Side-chain replacements in a nanobody against a small zinc finger protein

The target is a small CPxCG-related zinc finger protein, and the sequence used here may be just one domain of it. The site is a patch of loops and strands that mixes nonpolar side chains, exposed backbone and acidic residues.

Target sequence: MPQIFDFYCSNPDCGFEMPSGWGYYMYAVADDGERVHCPHPGEMRRAREVIGEDASQKEIDRRTGFNTQCFCIHCATQVDLDLDRDEKACPECQSNAVKTIDELVDEQCPVCEDETVVAEDTGAIA

The binder is a nanobody, a single antibody domain with three variable loops, CDR1 to CDR3, on a supporting framework.

Starting sequence: EVQLVESGGGLVQAGGSLRLSCAASGFSISYYRMYWYRQAPGKQRVVVASISKKGGALYSNSVKGRFTISRDNAKNTVYLQMNSLKPEDTAVYYCARVEFDAGERLVHWGQGTQVTVSS

Computed backbone of the complex, before any changes:
Amino acid sequence: MPQIFDFYCSNPDCGFEMPSGWGYYMYAVADDGERVHCPHPGEMRRAREVIGEDASQKEIDRRTGFNTQCFCIHCATQVDLDLDRDEKACPECQSNAVKTIDELVDEQCPVCEDETVVAEDTGAIA
Amino acid sequence: EVQLVESGGGLVQAGGSLRLSCAASGFSISYYRMYWYRQAPGKQRVVVASISKKGGALYSNSVKGRFTISRDNAKNTVYLQMNSLKPEDTAVYYCARVEFDAGERLVHWGQGTQVTVSS
């Protein structure tokens, strides 16, 4: 059961956030090639809904993966990348200036460029 | 009222140069990363360059080495020096400020300035 964090800039005037959670999620590839989010809990149930209730484990392994939640500094956009399969580059602008949530935490905020991005443990478990 | 006004666009032959200016009012650029975007005919608006508060620049691969973004905080103005222009640089160029409100991305656009590069 993963810990739920809030990710935000410590500057109260900045407004920069990344999605709450733990920085990644499972997806399943639909028949049309789209990556469909498989939310926790119940990732495997959702994957079977997307792929097929009777899909073999081999087919499930082939059509599932994990997206890491990232931020492109160049176009200021949240982007999701499967770092095991995708090039670490922004799918919107093709820039290599892409940071994962782990790379953002405790570093200078990419938006206000003054204060830091913090990970705050919400005390909740998914 | 936040306003961004681009100028300096025009018609230029391939290989030529232009310098775009973006005059900001209603806020100080000294507190923000500033952006240039462009929109070619029939295409979506895409980022070209950005410059941090302290002058660190990022560029799209298609313009790296040819374009230089700069800022003059005292004049509240951002510049884009465009050298070695190519026909594919033909676009409306927009100055932008990107900000976030409770995680929501908000963009303040200028009116744009047309750049046309003839072959």
């Amino acid at each position: 059961m993963p810990q739920i964090f809030d990710f935000y800039c410590s500057n109260p005037d900045c407004g920069f956030e990344m999605p709450s959670g733990w920085g990644y999620y499972m997806y399943a590839v639909a028949d049309d090639g789209e990556r469909v989010h498989c939310p926790h809990p119940g990732e495997m149930r959702r994957a079977r809904e997307v792929i097929g209730e009777d899909a073999s484990q081999k087919e499930i392994d082939r059509r599932t993966g994990f997206n890491t939640q990232c931020f492109c500094i160049h176009c200021a956009t949240q982007v999701d990348l499967d770092l095991d399969r995708d090039e670490k580059a922004c799918p919107e602008c093709q820039s290599n200036a892409v940071k994962t949530i782990d790379e953002l935490v405790d570093e200078q905020c990419p938006v206000c460029e003054d204060e830091t991005v913090v990970a705050e443990d919400t005390g909740a478990i998914a | 009222e936040v306003q961004l006004v681009e100028s300096g666009g025009g018609l230029v032959q391939a290989g030529g140069s232009l310098r775009l200016s973006c005059a900001a009012s209603g806020f100080s650029i000294s507190y923000y990363r500033m952006y240039w975007y462009r929109q070619a005919p029939g295409k979506q608006r895409v980022v070209v360059a950005s410059i941090s508060k302290k002058g660190g620049a990022l560029y799209s691969n298609s313009v790296k080495g040819r374009f230089t973004i700069s800022r003059d905080n005292a004049k509240n103005t951002v510049y884009l020096q465009m050298n070695s222009l190519k026909p594919e640089d033909t676009a409306v160029y927009y100055c932008a400020r990107v900000e976030f409100d409770a995680g929501e991305r908000l963009v303040h656009w200028g009116q744009g300035t047309q750049v046309t590069v003839s072959s």

All structures and binding outcomes here come from computation, and none has been measured. Residues are numbered sequentially along each chain, without an antibody numbering scheme.

In the starting model, the nanobody's CDR3 lies against target Gly15, Phe16, Phe71, Ala76 and Val111. CDR2 and the framework cover the area around target His74, while basic residues from CDR1 and CDR2 reach target Glu113 and Asp114. Each trial modifies the working design, meaning the best variant so far, and is compared with it.

1. F100W+A102N changes two CDR3 residues. Binder Phe100 rests against target Gly15, Phe16, Phe71, Ala76 and Val111, while binder Ala102 only grazes target Gly15 and Glu17. The pair is predicted to be severely damaging. The model finds no reliable placement for the nanobody, leaving no new contacts to inspect. The larger tryptophan may fit poorly, but either replacement could be responsible.

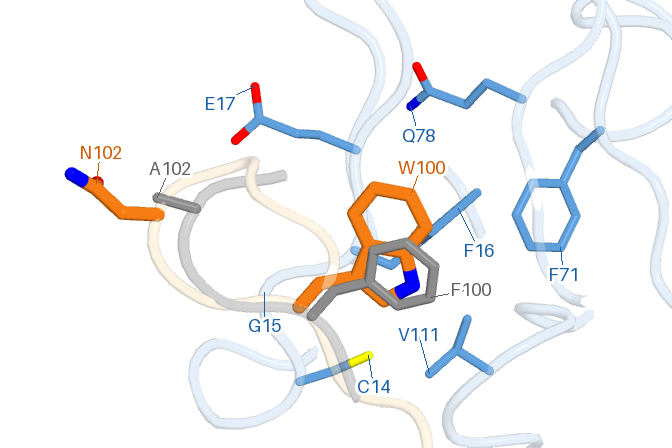
F100W+A102N near target Gly15, Phe16, Glu17, Phe71 and Val111, with old side chains in gray, new ones in orange and target residues in blue. Dashes in these pictures mark polar contacts in a single prediction; the text counts only contacts that most of the models share.

2. V98I+A102H enlarges binder Val98, which sits against target Ala76, and binder Ala102, at the fringe of target Gly15 and Glu17. Predicted binding is improved, and this becomes the working design. Both new residues keep the same partners. Isoleucine's extra carbon may fill space beside the small target alanine, although neither replacement is tested alone.

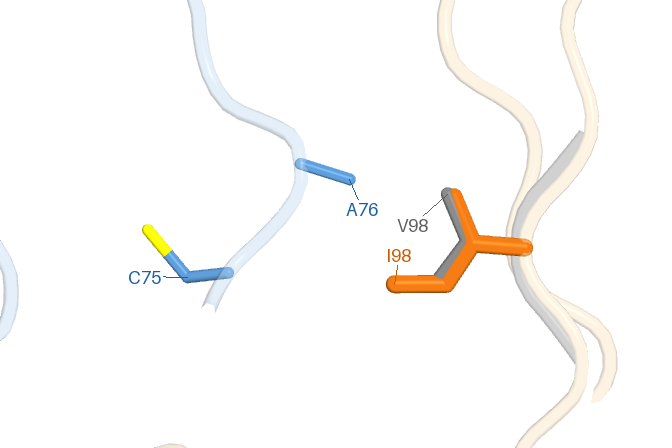
V98I beside target Cys75 and Ala76.

3. Y31F+Y35V replaces two CDR1 tyrosines with light contacts, the first to target Cys112 and the second to target Ile73, His74 and Ala76. The modelled interaction gets weaker. Neither new residue keeps a lasting contact. Binder Ser50 and Ser52 gain hydrogen bonds, but the losses include binder Arg33's salt bridge to target Glu113 and binder Phe100's backbone hydrogen bond to target Gly15. One or both tyrosines may help position their neighbours.

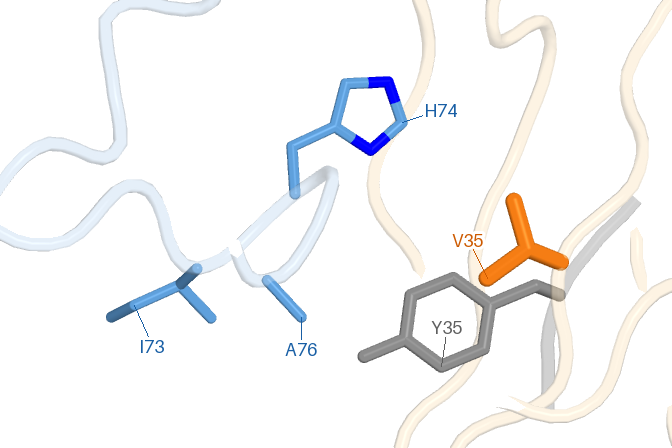
Y35V with target Ile73, His74 and Ala76.

4. K53H+L58N alters CDR2. Binder Lys53 hydrogen-bonds to target Cys112 and Glu113 and forms a salt bridge with target Asp114, while binder Leu58 lies against target Ile73, His74 and Ala97. Predicted binding is greatly reduced, and no dependable complex emerges. Histidine is mostly uncharged and asparagine is polar, so the variant plausibly gives up both a charge pair and a nonpolar contact.

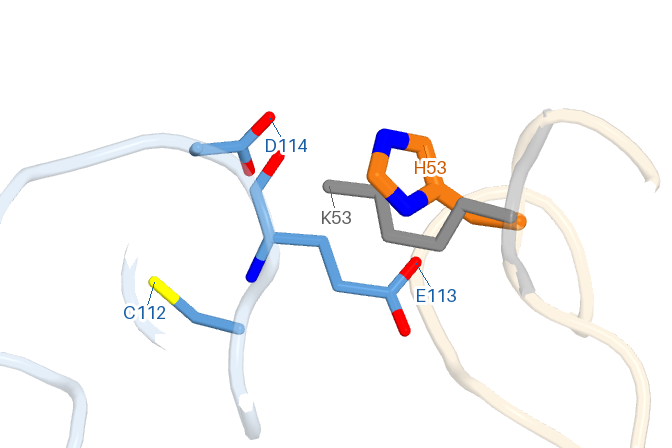
K53H, overlaid on the earlier design's pose, with target Cys112, Glu113 and Asp114.

5. E99T+L106I changes binder Glu99 and Leu106, CDR3 residues with no consistent target contact. The pair is predicted to be advantageous and is carried forward. The new residues do not engage the target either. Binder Ser50 gains a hydrogen bond to target His74, and binder Phe100 loses its backbone bond to target Gly15. This exchange does not clearly explain the gain, which might come from loop shape.

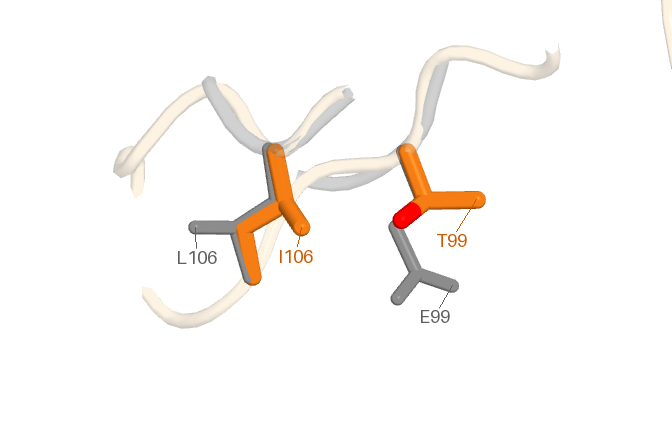
E99T+L106I on the nanobody, with no target residue near enough to draw.

6. L58R+H102D introduces two charges. Binder Leu58 covers target Ile73, His74 and Ala97, and binder His102 brushes target Gly15 and Glu17. The modelled interaction gets much weaker. The nanobody shifts, its Arg58 only skims the patch, and its Ser50 and Ser60 lose hydrogen bonds to target His74. Arginine probably suits this largely nonpolar spot poorly, and the aspartate may be repelled by target Glu17.

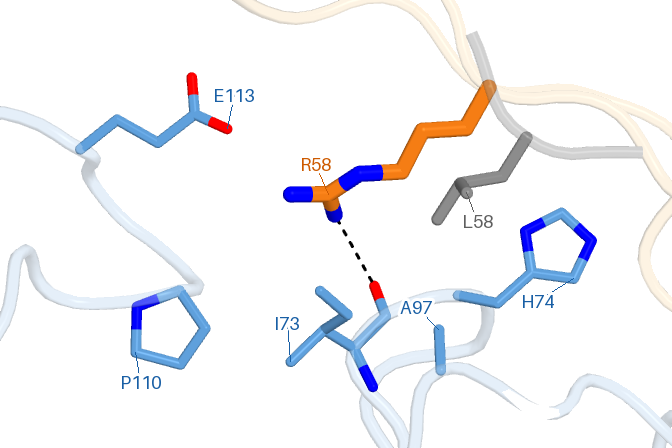
L58R near target Ile73, His74 and Ala97.

7. F100W+G103R enlarges binder Phe100, in the patch around target Phe16 and Phe71, and binder Gly103, whose backbone hydrogen-bonds to that of target Gly15. Predicted binding is reduced. The tryptophan leaves target Gly15 and reaches target Thr77 and Gln78, while the arginine lies along target Glu17, Met18 and Pro19. The backbone bond passes to binder His102. The added contacts apparently do not make up for rearranging the loop.

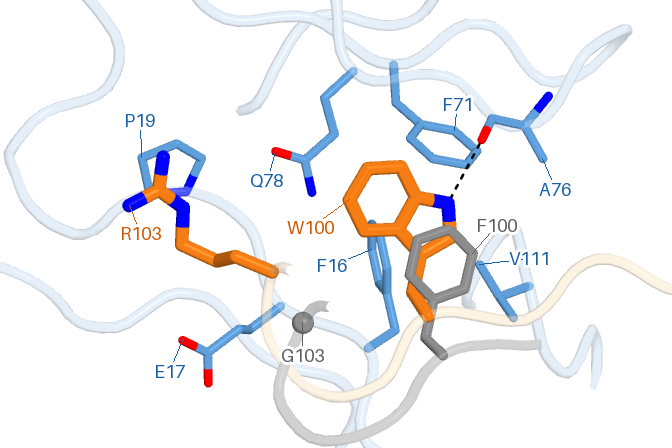
F100W+G103R among target Phe16, Glu17, Pro19, Phe71 and Gln78.

8. F100L+G103S removes the binder's ring beside target Phe16 and Phe71 and adds a small side chain to the glycine paired with target Gly15. The combination is predicted to be highly damaging, and the model cannot settle on a bound arrangement. Leucine may lack the flat surface this patch needs, or the loop may depend on glycine's backbone freedom.

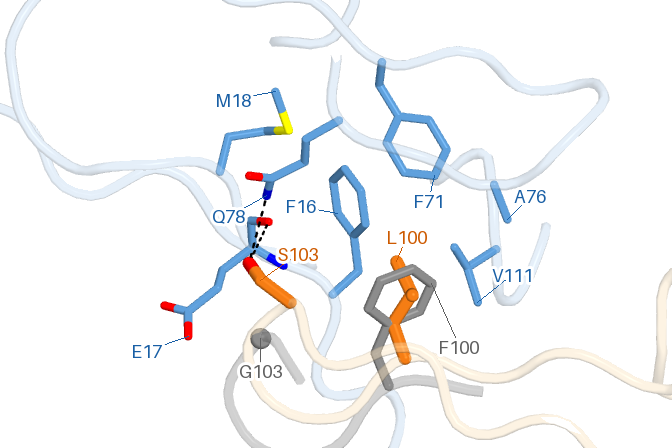
F100L+G103S with target Phe16, Glu17, Phe71, Ala76 and Val111.

9. Y35T shrinks binder Tyr35, which lightly touches target Ile73, His74 and Ala76. Predicted binding is essentially unchanged, and the working design keeps its tyrosine. Threonine retains only a faint contact with target His74. The ring therefore seems dispensable at this stage, so its removal alone may not explain trial 3.

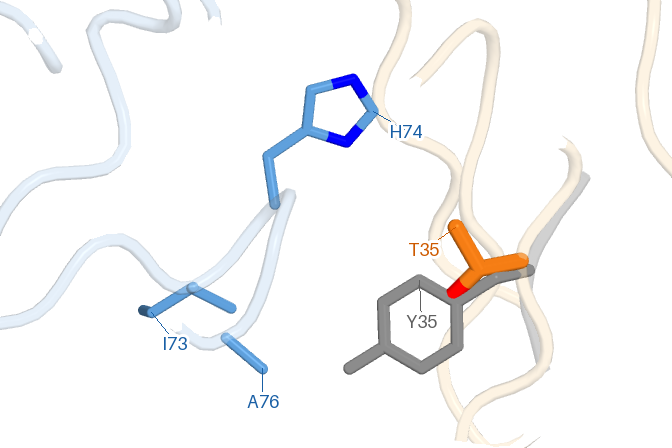
Y35T beside target Ile73, His74 and Ala76.

10. R33P+D101P places prolines in CDR1 and CDR3. Binder Arg33 forms a salt bridge with target Glu113, and binder Asp101 grazes target Gly15. The pair is predicted to be tolerated, with no clear gain, and is not kept. The salt bridge disappears and binder Phe100 loses its packing against target Gly15, while binder Tyr35, Ser50 and Ser52 gain contacts. Gains and losses may roughly cancel.

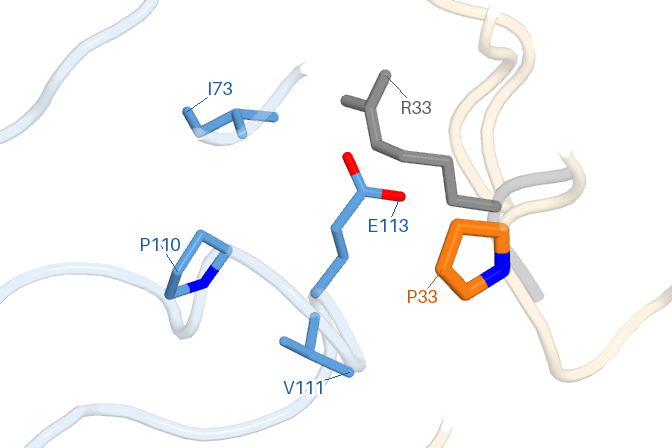
R33P near target Ile73, Pro110, Val111 and Glu113.

11. R33P alone removes the same salt bridge to target Glu113 and leaves binder Asp101 in place. The modelled interaction gets stronger, and the replacement joins the working design. The proline merely brushes target Val111, and binder Lys53 loses its packing against target Glu113. However, binder Tyr35 and Ser50 settle against target Ala76 and His74 respectively, and binder Ser52 hydrogen-bonds to target Glu113. A compact, rigid residue may let these neighbours approach more closely. The comparison also suggests that D101P cancels this benefit in trial 10.

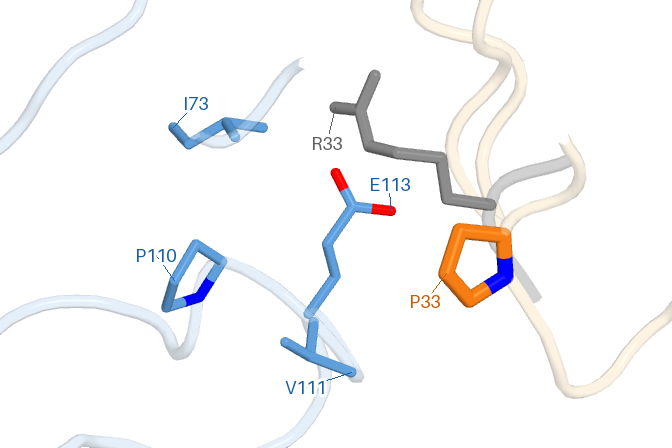
R33P as a single replacement, with target Ile73, Pro110, Val111 and Glu113.

12. R105P puts proline in place of binder Arg105, a CDR3 residue that hydrogen-bonds to the backbone of target Cys75 and Ala76. Predicted binding is sharply reduced. The proline makes no stable contact, the nanobody moves, and its Lys53 loses a hydrogen bond to target Cys112. Proline cannot donate hydrogen bonds and restricts the backbone, and either property could explain the loss.

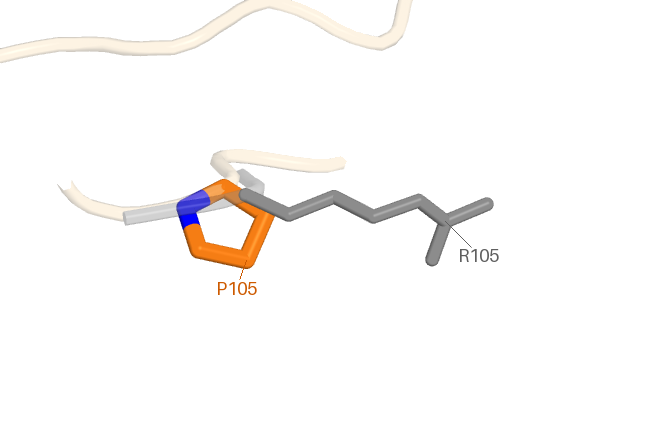
R105P, with the earlier binder overlaid on the new pose and no target residue near enough to draw.

13. K54G+F100W touches two parts of the site. Binder Lys54 in CDR2 holds target Glu113 through packing and hydrogen bonds, and binder Phe100 occupies the patch around target Phe16 and Phe71. The modelled interaction gets far weaker. Glycine scarcely reaches target Glu113, and binder Ser52 loses its bond to that residue, while tryptophan keeps phenylalanine's partners. The contacts point toward K54G, but every variant containing F100W has fared poorly, so the cause remains unresolved.

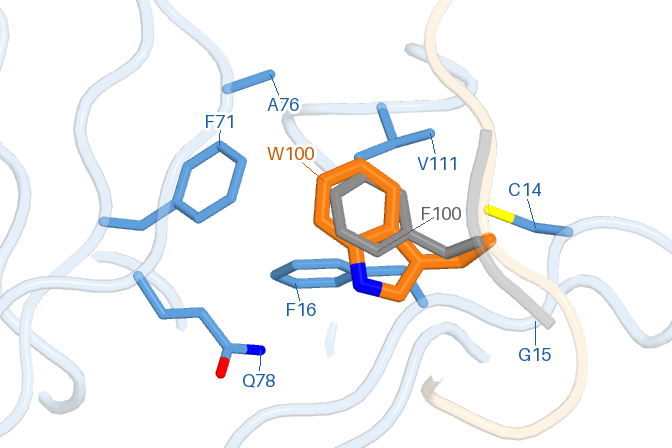
F100W among target Gly15, Phe16, Phe71, Ala76 and Val111.

14. K53N shortens and neutralizes binder Lys53, which bonds to target Cys112 and Glu113 and pairs with the charge of target Asp114. The replacement is predicted to be damaging. Asparagine keeps only the hydrogen bond to target Cys112. Binder Lys54 takes over the salt bridge but loses its bond to the backbone of target Glu113. A long, positive side chain at binder position 53 seems to suit this acidic loop, consistent with trial 4.

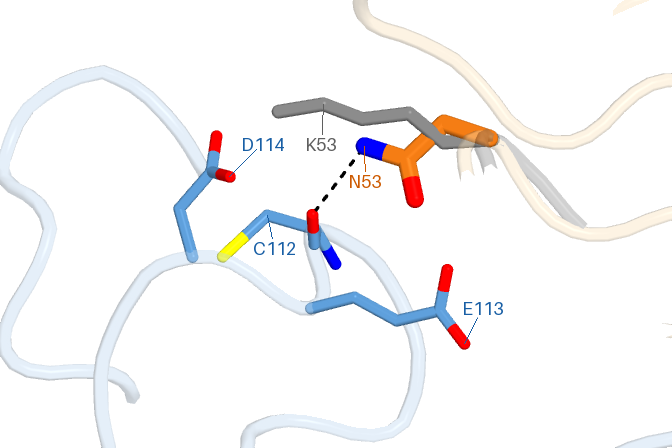
K53N beside target Cys112, Glu113 and Asp114.

15. D101P+E104I removes two negative charges from CDR3. Binder Asp101 grazes target Gly15, and binder Glu104 has no regular partner on the target. Predicted binding is reduced. Neither new residue holds a contact, and although binder Pro33 and Tyr37 gain some, binder Phe100 loses its packing against target Gly15. The same loss appears in trial 10, suggesting that the proline disturbs the neighbouring ring, though E104I may also contribute.

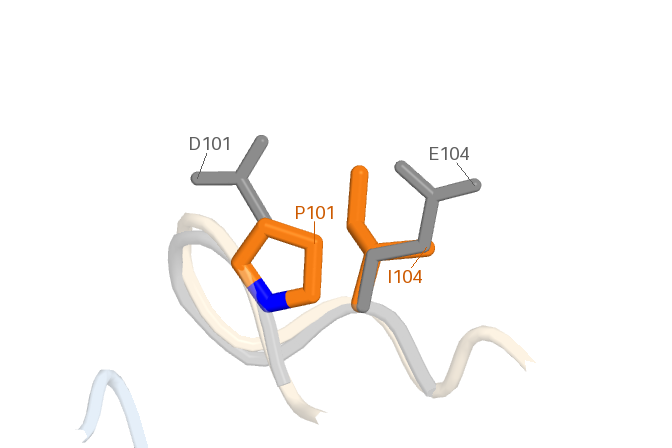
D101P+E104I on the nanobody, with no target residue near enough to draw.

The best variant overall is the working design from trial 11. It carries R33P+V98I+E99T+A102H+L106I, its interface is confidently modelled, and its predicted binding is greatly improved over the start.

Final sequence: EVQLVESGGGLVQAGGSLRLSCAASGFSISYYPMYWYRQAPGKQRVVVASISKKGGALYSNSVKGRFTISRDNAKNTVYLQMNSLKPEDTAVYYCARITFDHGERIVHWGQGTQVTVSS

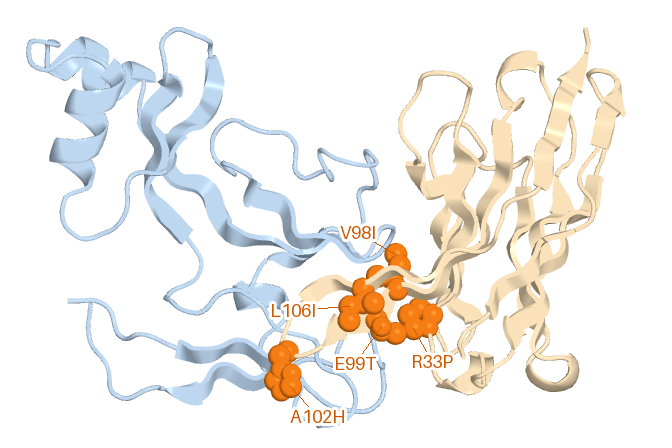
The whole final complex, with the target in pale blue, the binder in pale orange and side chains that differ from the start as orange spheres.

The predictions favor a binder that covers three neighbouring areas. At the nonpolar patch around target Phe16, Phe71 and Ala76, they favor phenylalanine at binder position 100, flanked by an aliphatic residue at 98 and a glycine at 103 that pairs with the target backbone. Along target Ile73 to Ala76, the preferred binder packs with Val47 and Leu58 and makes hydrogen bonds through Ser50, Ser60 and Arg105. At target Glu113 and Asp114, it offers Ser52, Lys53 and Lys54.

Residues with little direct contact also matter in these models. Proline is preferred to arginine at binder position 33 despite costing a salt bridge, and binder Thr99 and Ile106 help as a pair. The clearest things to avoid in the binder are proline at 105, a short neutral residue at 53 and, probably, proline at 101. With less certainty, because the replacements come in pairs, the predictions also disfavor resizing binder Phe100, adding a side chain at 103, removing the one at 54, or making position 58 polar or charged.